# Redesigning an antibody against an XRE-family regulator

The target was a Lachnospiraceae transcriptional regulator containing an XRE-family helix-turn-helix domain.

Target sequence: MEYEGWKVGQEIRKLRNQKNMTIEELSFKLGMSTSHINQLELGSRKMSIDLLYKIMGELEADANTVLAIPVKSEKRKGISIDAELEGIPSEKKMYLMGIFSQMIQTFPGELC

Starting antibody Fv: VH: EVQLQQPGPVLVKPGASVRMSCKASGYTFTDHGINWVKQSHGKSLEWIGIIAPKHGLIKYNQKFKGKATLTVDTSSSTAYMELNSLTSEDSAVYYCTRKDVTDYSYRGLAYWGQGTSVTVSS VL: DVVLTQTPLSLPVNIGDQASISCKSTKSLLFDEDIADLDWYLQKPGQSPQLLIYLVSNRYSGVPDRFSGSGSGTDFTLKISRVEAEDLGVYYCFQSLYGRTFGSGTKLEIK

In silico complex, binder last:
């Protein structure tokens, strides 16, 4: 995975705008010149690790968000079978898992 | 057109205070900081400080802490600087200035007021 | 506490001459080894300062191409290829990486 300055810069600008913050105000809070923040947001310079920590703090974002790293899994509003089975007695749980396994085995092989 | 309007010359006595204005027009006042610069005898320039009007963030040159006080009135798009306890060392031209900066560009201190000449004399 | 030292302090020229103005910083103006935060301003007699060059070498809008800036780290130069009467005044360099500091000034004047 490579540092993509234009994506990182877009995320920083997005986060700053969500905080209703100007570039000059962000430069105040980070202790940086306005030109450096501008260049960072345009993707024409890389961010140091020390600056990353400051940006995470000031913009209240985690490193994955600031660095434009895709979350490894999409937030899916799916069903968690294990969660639905929590608190059910073992005998009943085994019965339900058996039904679910049978549904999987008999499910039509092609849903195109 | 971006304009920064400053009052004309003032004559003040030692020990007094003076408050000068910088009225901004031609842009959204809260989007840009107002810097203040001192020029003694028309030769040297010294940065005094900046006020960012949107959230009232202020930074001073250490040399001017306690001497200068920066404020804004967002309803009138006006920045103010007050100088206290005036001495002859405070006799100078004082400029307000703004950067030419957007989310997409930076170009330095492009917009300057005409300056207010302050003369401290008995 | 960065000091910007300009040389010469006074530069007498004839119209049409090339002029060169130096600005030296007590600290490197490179942040993370890439970008120097140095601008140049001209103050003509009786006027407010005006921006000429930003970020070492970029001419501001309306600035003639006879003006050029160069340098890196601690040493910066403003050149005027052919001086015109409208170029007379005091030139200042300015840095904003370590606080905000103007240079001492260089007066460009007619011999």
């Amino acid at each position: 995975m490579e540092y993509e300055g234009w994506k990182v810069g877009q995320e920083i600008r997005k986060l700053r705008n969500q905080k209703n913050m100007t570039i000059e105000e962000l430069s105040f809070k980070l202790g940086m010149s306005t030109s450096h923040i501008n260049q960072l947001e345009l993707g024409s310079r890389k961010m140091s690790i020390d600056l990353l920590y400051k940006i995470m703090g000031e913009l209240e974002a985690d490193a994955n968000t600031v660095l434009a790293i895709p979350v490894k899994s999409e937030k899916r509003k799916g069903i968690s079978i294990d969660a639905e089975l929590e608190g059910i007695p073992s005998e009943k749980k085994m019965y339900l898992m058996g039904i679910f396994s049978q549904m999987i085995q008999t499910f039509p092989g092609e849903l195109c | 057109e971006v304009q920064l309007q400053q009052p004309g010359p003032v004559l003040v006595k030692p020990g007094a205070s003076v408050r000068m204005s910088c009225k901004a027009s031609g842009y959204t006042f809260t989007d840009h900081g107002i810097n203040w610069v001192k020029q003694s005898h028309g030769k040297s320039l010294e940065w005094i400080g900046i006020i960012a009007p949107k959230h009232g963030l202020i930074k001073y040159n250490q040399k001017f802490k306690g001497k200068a006080t920066l404020t804004v009135d967002t309803s009138s798009s006006t920045a103010y600087m007050e100088l206290n306890s005036l001495t002859s060392e405070d006799s100078a031209v004082y400029y307000c200035t703004r950067k030419d900066v957007t989310d997409y560009s930076y170009r330095g201190l492009a917009y300057w007021g005409q300056g207010t000449s302050v003369t401290v004399s008995s | 506490d960065v000091v910007l030292t300009q040389t010469p302090l006074s530069l007498p020229v004839n119209i049409g001459d090339q002029a060169s103005i130096s600005c030296k910083s007590t600290k490197s103006l490179l942040f993370d080894e890439d970008i120097a935060d140095l601008d140049w301003y001209l103050q003509k007699p009786g006027q407010s300062p005006q921006l000429l060059i930003y970020l070492v070498s970029n001419r501001y809008s309306g600035v003639p191409d006879r003006f050029s800036g160069s340098g890196s780290g601690t040493d910066f130069t403003l050149k005027i290829s052919r001086v015109e009467a409208e170029d007379l005044g005091v030139y200042y360099c300015f840095q904003s990486l370590y606080g905000r500091t103007f240079g001492s000034g260089t007066k460009l004047e007619i011999k």

The largely helical site combined acidic Glu24 and Glu25, aromatic Phe28, a polar stretch from Ser33 to Asn38, and basic Arg13, Arg16 and Arg45. Every structure and outcome here was computed, not measured.

Antibody residues carry HC (heavy chain) or LC (light chain), and all others belong to the target. Numbering is sequential along each chain.

## Variant 1

With HC K99L + V101L + Y104D and LC D37E in place, the antibody was predicted to bind better. In CDR-H3, HC Leu99 traded a hydrogen bond to Thr34 for packing against Glu24 and Thr34, while HC Leu101 added Ile23 to valine's contacts. HC Asp104 formed salt bridges with Arg13 and Arg16, despite nearby Glu41, where tyrosine had only rested against Arg13.

In CDR-L1, the longer LC Glu37 kept the hydrogen bonds to Ser33 and Ser35 and gained a salt bridge to Arg45. Both packing and charge pairing may have helped. All four substitutions were carried forward.

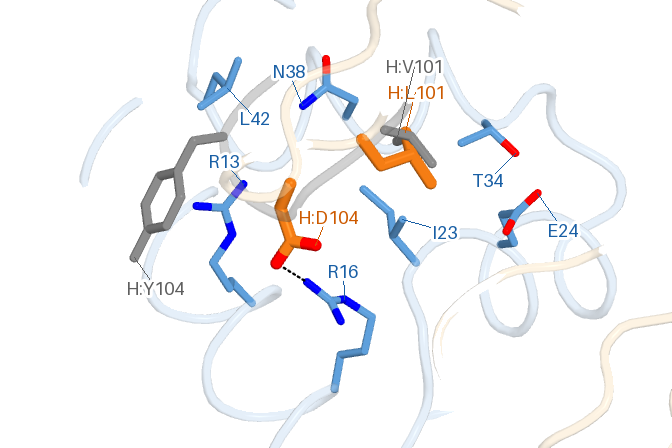
HC Y104D + V101L (old side chains gray, new orange) beside target Arg13, Arg16, Ile23, Glu24 and Thr34 (blue). These views use one predicted model apiece and draw its polar contacts as dashes; the text counts only contacts that most of the models share.

## Variant 2

HC S105Q and LC E37K gave a far poorer predicted binder than the best design so far. HC Ser105 in CDR-H3 had only grazed Asn38 and Leu42, whereas LC Glu37 had paired with Arg45. Lysine facing that arginine could be repulsive, but no reliable complex emerged to show it. Neither substitution was kept.

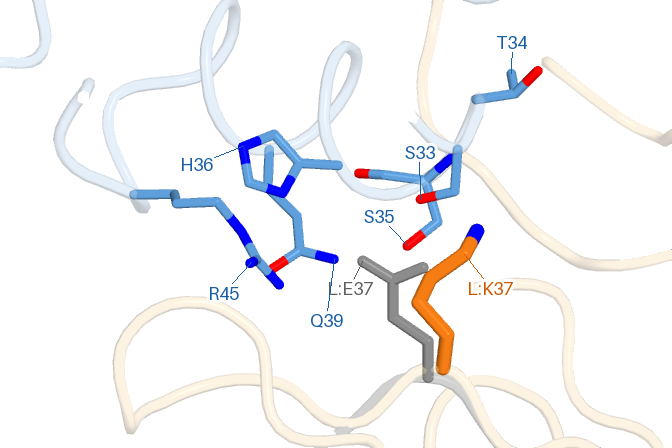
LC E37K overlaid on the earlier pose, near target Ser33, Ser35 and Arg45.

## Variant 3

HC A52L and LC S96D yielded an antibody modelled to grip more firmly. In CDR-H2, HC Ala52 had scarcely reached Glu25; leucine lay against Glu24, Glu25 and Phe28, plausibly filling spare space. In CDR-L3, LC Asp96 packed against Ser33, which serine had merely brushed. Both were carried forward.

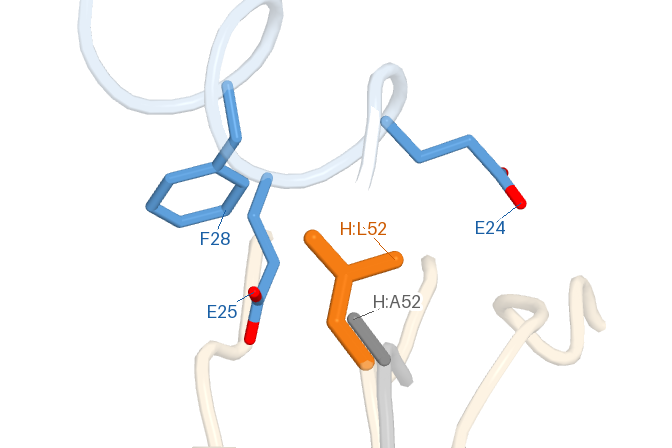
HC A52L beside target Glu24, Glu25 and Phe28.

## Variant 4

The variant with HC D100Y and LC R100K was expected to bind more tightly. The CDR-H3 position had no lasting target contact before or after, and the CDR-L3 position lost a faint one with Thr34. HC Leu101 and HC Thr102 gained contacts with Asn38, while HC Asp104 lost its bond there and LC Asp96 left Ser33. These shifts did not clearly explain the gain. Both substitutions were kept.

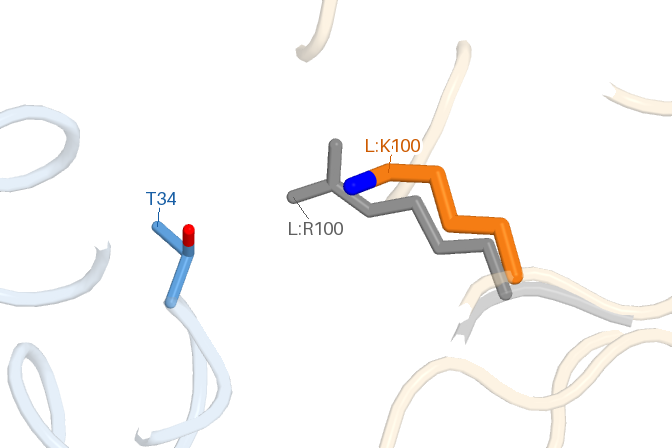
LC R100K near target Thr34.

## Variant 5

Introducing HC L52V + L101V decreased predicted affinity. HC Val52 held Glu25 but lost Glu24 and Phe28, and HC Val101 lost Asn38. Valine is hydrophobic like leucine but shorter, so reach probably mattered at one or both positions. The leucines stayed.

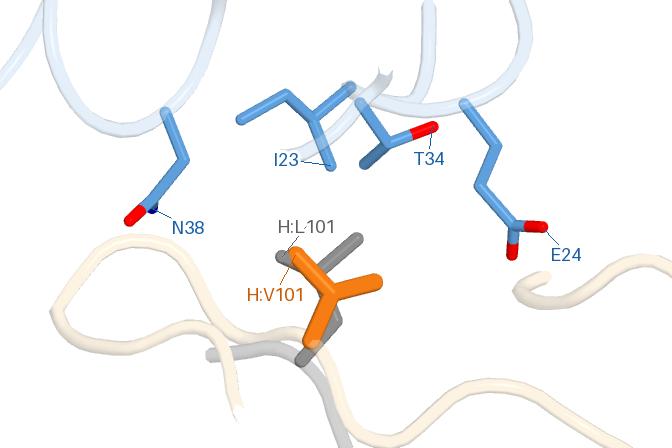
HC L101V beside target Ile23, Glu24, Thr34 and Asn38.

## Variant 6

With HC K59S + Y106K and LC D34W + E37Y in place, predicted binding was far worse. Previously, HC Lys59 in CDR-H2 had leaned on Phe28, HC Tyr106 in CDR-H3 had covered Thr34, Ser35 and Asn38, and LC Asp34 in CDR-L1 had skirted the Arg45 loop. Losing that packing or the LC Glu37 salt bridge may have hurt, but the new interface could not be modelled reliably. The variant was dropped.

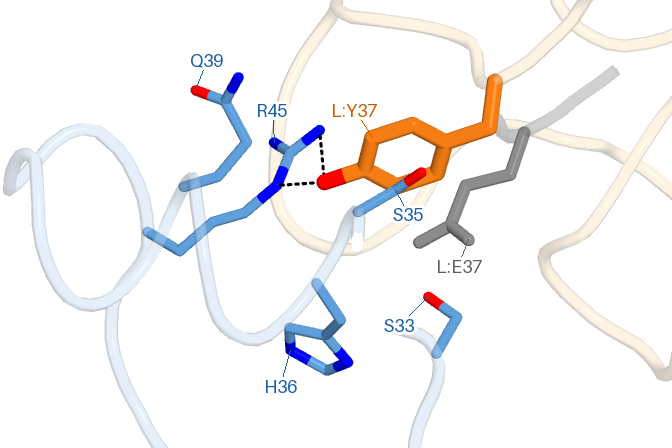
LC E37Y near target Ser33, Ser35 and Arg45.

## Variant 7

HC G56I and LC Y98G gave a binder predicted to be about on par with the best design so far. These CDR-H2 and CDR-L3 positions made no stable target contact before or after, which probably explained their tolerance. Neither substitution was adopted.

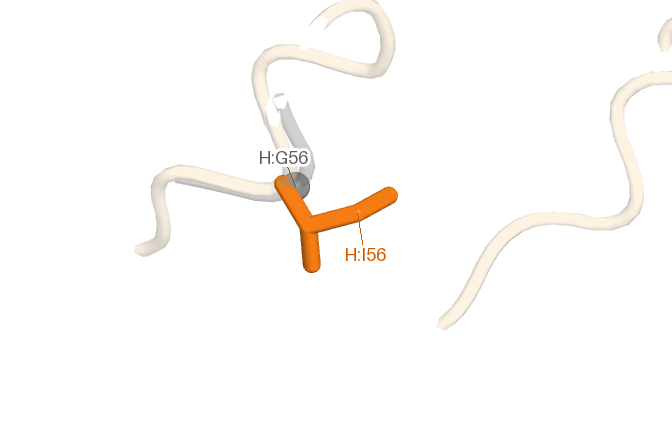
HC G56I, with no target residue close enough to draw.

## Variant 8

HC G56I + R107G yielded a modelled grip about as firm as before. Like HC position 56, HC position 107 in CDR-H3 did not engage the target in either form. HC Asp103 lost its salt bridge to Arg16 at no evident cost. The pair was not kept.

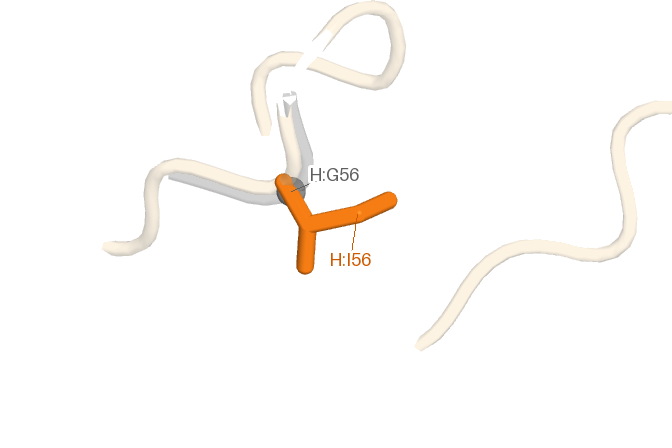
HC G56I, without target residues in drawing range.

## Variant 9

The variant with HC D103I + S105Q + Y106Q and LC F31T was expected to bind less tightly. HC Ile103 kept a backbone hydrogen bond to Arg13 but lost the packing there and the Arg16 salt bridge. HC Gln105 remained marginal, while HC Gln106 retained tyrosine's packing partners but lost the backbone bond to Asn38.

In CDR-L1, LC Thr31 hydrogen-bonded to Arg45, giving up phenylalanine's contacts with Met32 and His36. HC Leu101 and HC Thr102 also lost contacts, suggesting a less well seated CDR-H3. The variant was dropped.

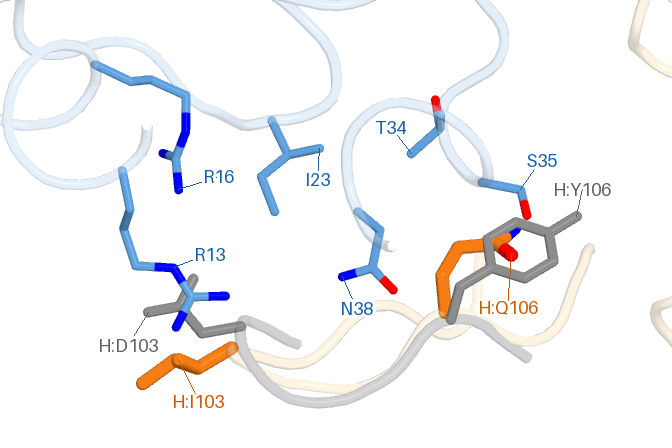
HC Y106Q + D103I beside target Arg13, Arg16, Thr34, Ser35 and Asn38.

## Variant 10

Introducing LC V56A + Y98G left predicted affinity about unchanged. These CDR-L2 and CDR-L3 positions held no steady target contact in either design. Arg45 gained packing from LC Phe31 and lost a backbone bond from LC Ile35, perhaps an even exchange. Neither substitution was kept.

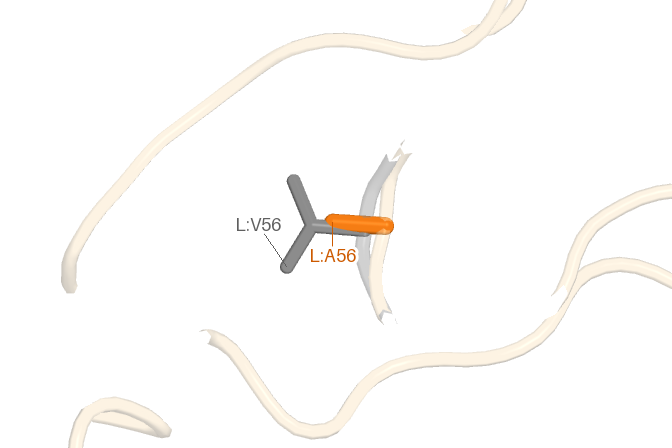
LC V56A, with no target residue near enough to show.

## Variant 11

With HC H55R and LC F31Y in place, predicted binding was much the same. In CDR-H2, HC Arg55 replaced histidine's hydrogen bonds to Glu25 with a salt bridge and bonded to the backbone of Lys19 and Asn20, but HC Lys54 lost some packing. LC Tyr31 met Met32 and His36 as phenylalanine had, suggesting that either ring fitted. The pair was not adopted.

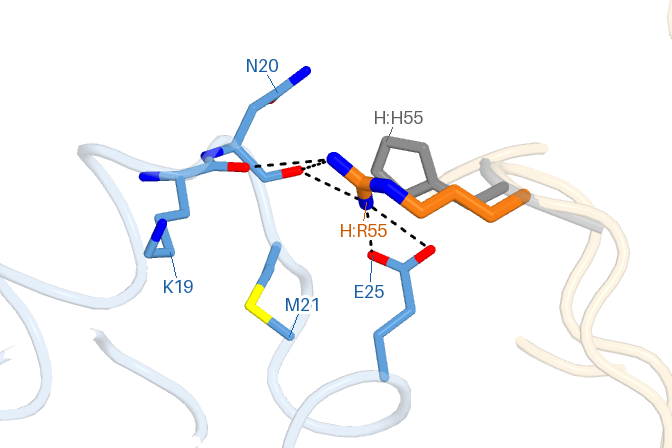
HC H55R beside target Lys19, Asn20 and Glu25.

## Variant 12

HC G33R + I50R + K59I and LC I35H gave a far poorer predicted binder, with no trustworthy bound structure. HC Gly33 in CDR-H1 had bonded to Glu24 through its backbone, as had LC Ile35 to Arg45. In CDR-H2, HC Ile50 had grazed Glu24 and HC Lys59 had met Phe28. Although arginine complements glutamate in charge, two may have crowded this space. All four were discarded.

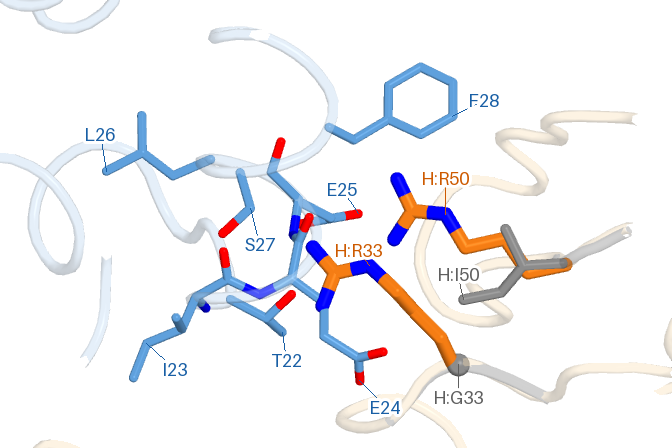
HC G33R + I50R overlaid on the earlier pose, near target Glu24, Glu25 and Phe28.

## Variant 13

HC T30S + G33L + L52E and LC D34Q yielded a far weaker modelled grip. HC Glu52 lost leucine's packing and put negative charge beside Glu25, a plausible cause. HC Leu33 kept the Glu24 bond and added packing on Glu24 and Phe28, but its bulk may have disturbed CDR-H2, where HC Lys54 and HC His55 lost contacts. HC Ser30 lost a faint contact with Thr22, and LC Gln34 engaged Arg45 and Lys46 more closely. None was retained.

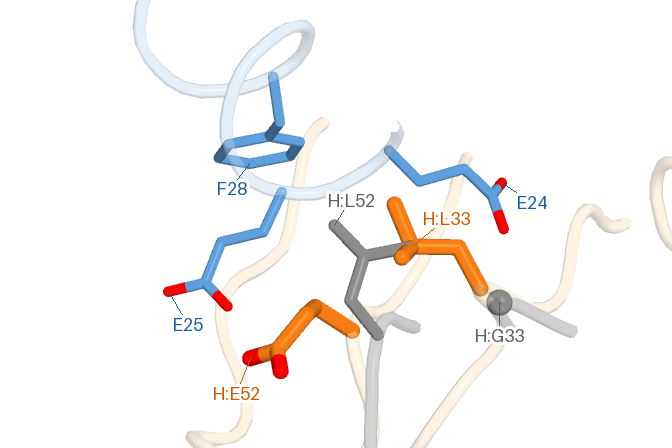
HC L52E + G33L beside target Glu24, Glu25 and Phe28.

## Variant 14

The variant with HC L57F and LC I35Y was expected to bind about as well as the best design so far. In CDR-H2, HC Phe57 added Lys29 to leucine's contacts with Glu25 and Phe28. In CDR-L1, LC Tyr35 exchanged a backbone bond to Arg45 for packing. The rings seemed to fit without net benefit and were not kept.

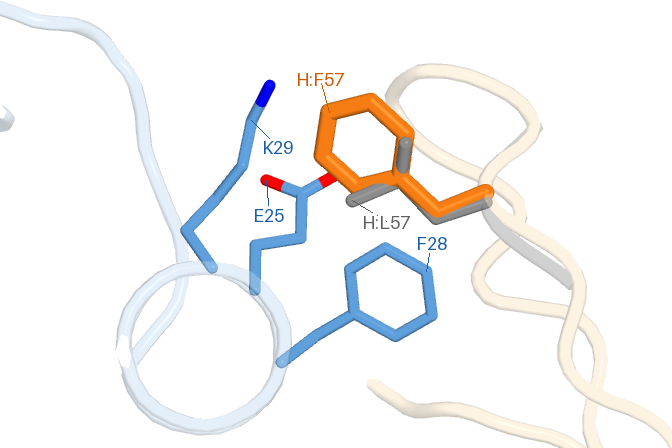
HC L57F beside target Glu25, Phe28 and Lys29.

## Variant 15

Introducing HC D31R + T102D decreased predicted affinity. In CDR-H1, HC Arg31 rested on Thr22, which aspartate had only brushed, and HC Asp102 preserved the backbone bond to Asn38. The cost may have been indirect: HC Lys54 lost packing on Asn20 and Thr22, and HC His55 lost its backbone bond to Glu25. The pair was dropped.

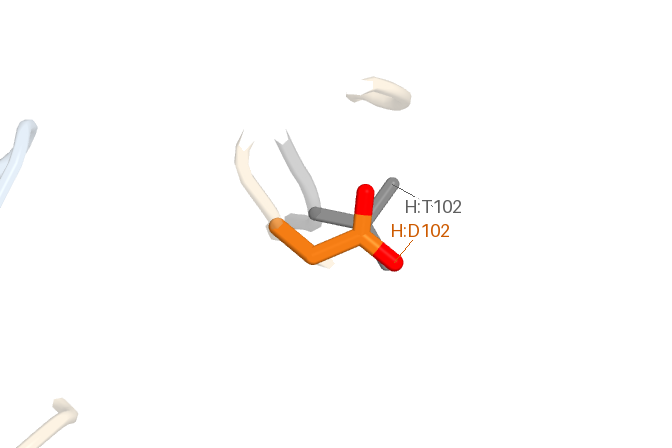
HC T102D, with no target residue drawn.

## Variant 16

With HC T30Q + D31N in place, predicted binding was about the same. HC Gln30 lost threonine's slight contact with Thr22, while HC Asn31 still only skimmed Thr22 and Glu24. This edge of CDR-H1 appeared to tolerate neutral polar replacements. Neither was adopted.

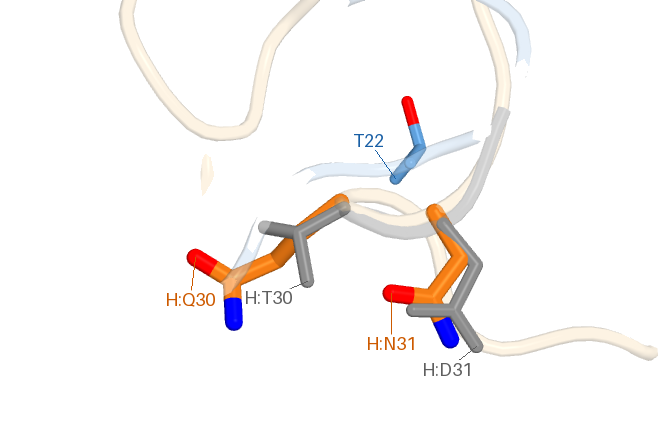
HC D31N + T30Q near target Thr22.

## Variant 17

HC G33N + Y106H gave a far poorer predicted binder. Asparagine added a side chain where glycine had bonded to Glu24, and histidine shrank the ring that had covered Thr34, Ser35 and Asn38. Either could have been disruptive, but the complex was too uncertain to interpret. Both were discarded.

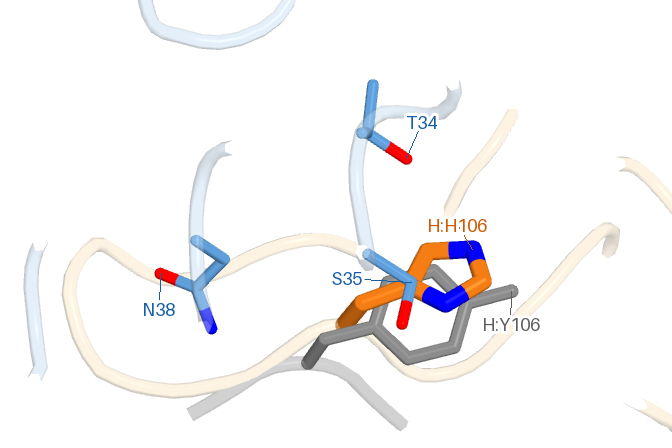
HC Y106H beside target Thr34, Ser35 and Asn38.

## The final design and the target's preferences

Variant 4 was the overall best, with a confidently modelled interface and far better predicted binding than the start. It carried HC A52L + K99L + D100Y + V101L + Y104D and LC D37E + S96D + R100K.

Final sequences: VH: EVQLQQPGPVLVKPGASVRMSCKASGYTFTDHGINWVKQSHGKSLEWIGIILPKHGLIKYNQKFKGKATLTVDTSSSTAYMELNSLTSEDSAVYYCTRLYLTDDSYRGLAYWGQGTSVTVSS VL: DVVLTQTPLSLPVNIGDQASISCKSTKSLLFDEDIAELDWYLQKPGQSPQLLIYLVSNRYSGVPDRFSGSGSGTDFTLKISRVEAEDLGVYYCFQDLYGKTFGSGTKLEIK

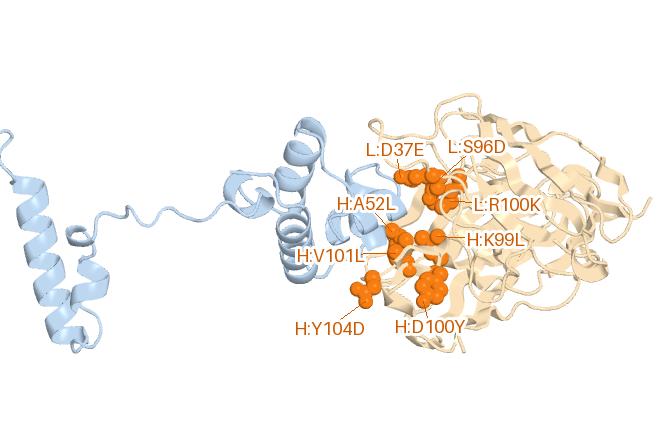
The final complex, with the target pale blue, the antibody pale orange and side chains that differ from the start as orange spheres.

Substitutions always came in groups, so single-position preferences remain inferences. The predictions favored leucine at HC 52 against Glu24, Glu25 and Phe28, supported by leucine or phenylalanine at HC 57, histidine or arginine at HC 55, and lysines at HC 54 and 59. They also favored leucines at HC 99 and 101 against Glu24 and Thr34, and HC Tyr106 over Thr34, Ser35 and Asn38. HC Asp103 met Arg13 and Arg16, whereas the early HC Asp104 salt bridges did not persist. In the light chain, the predictions favored LC Glu37 facing Ser33, Ser35 and Arg45, and an aromatic ring at LC 31 against Met32 and His36.

They argued against shortening HC Leu52 and HC Leu101 together, placing an acid at HC 52, or removing the acid at LC 37. Every variant that replaced HC Gly33, HC Lys59 or HC Tyr106 was also predicted to bind worse.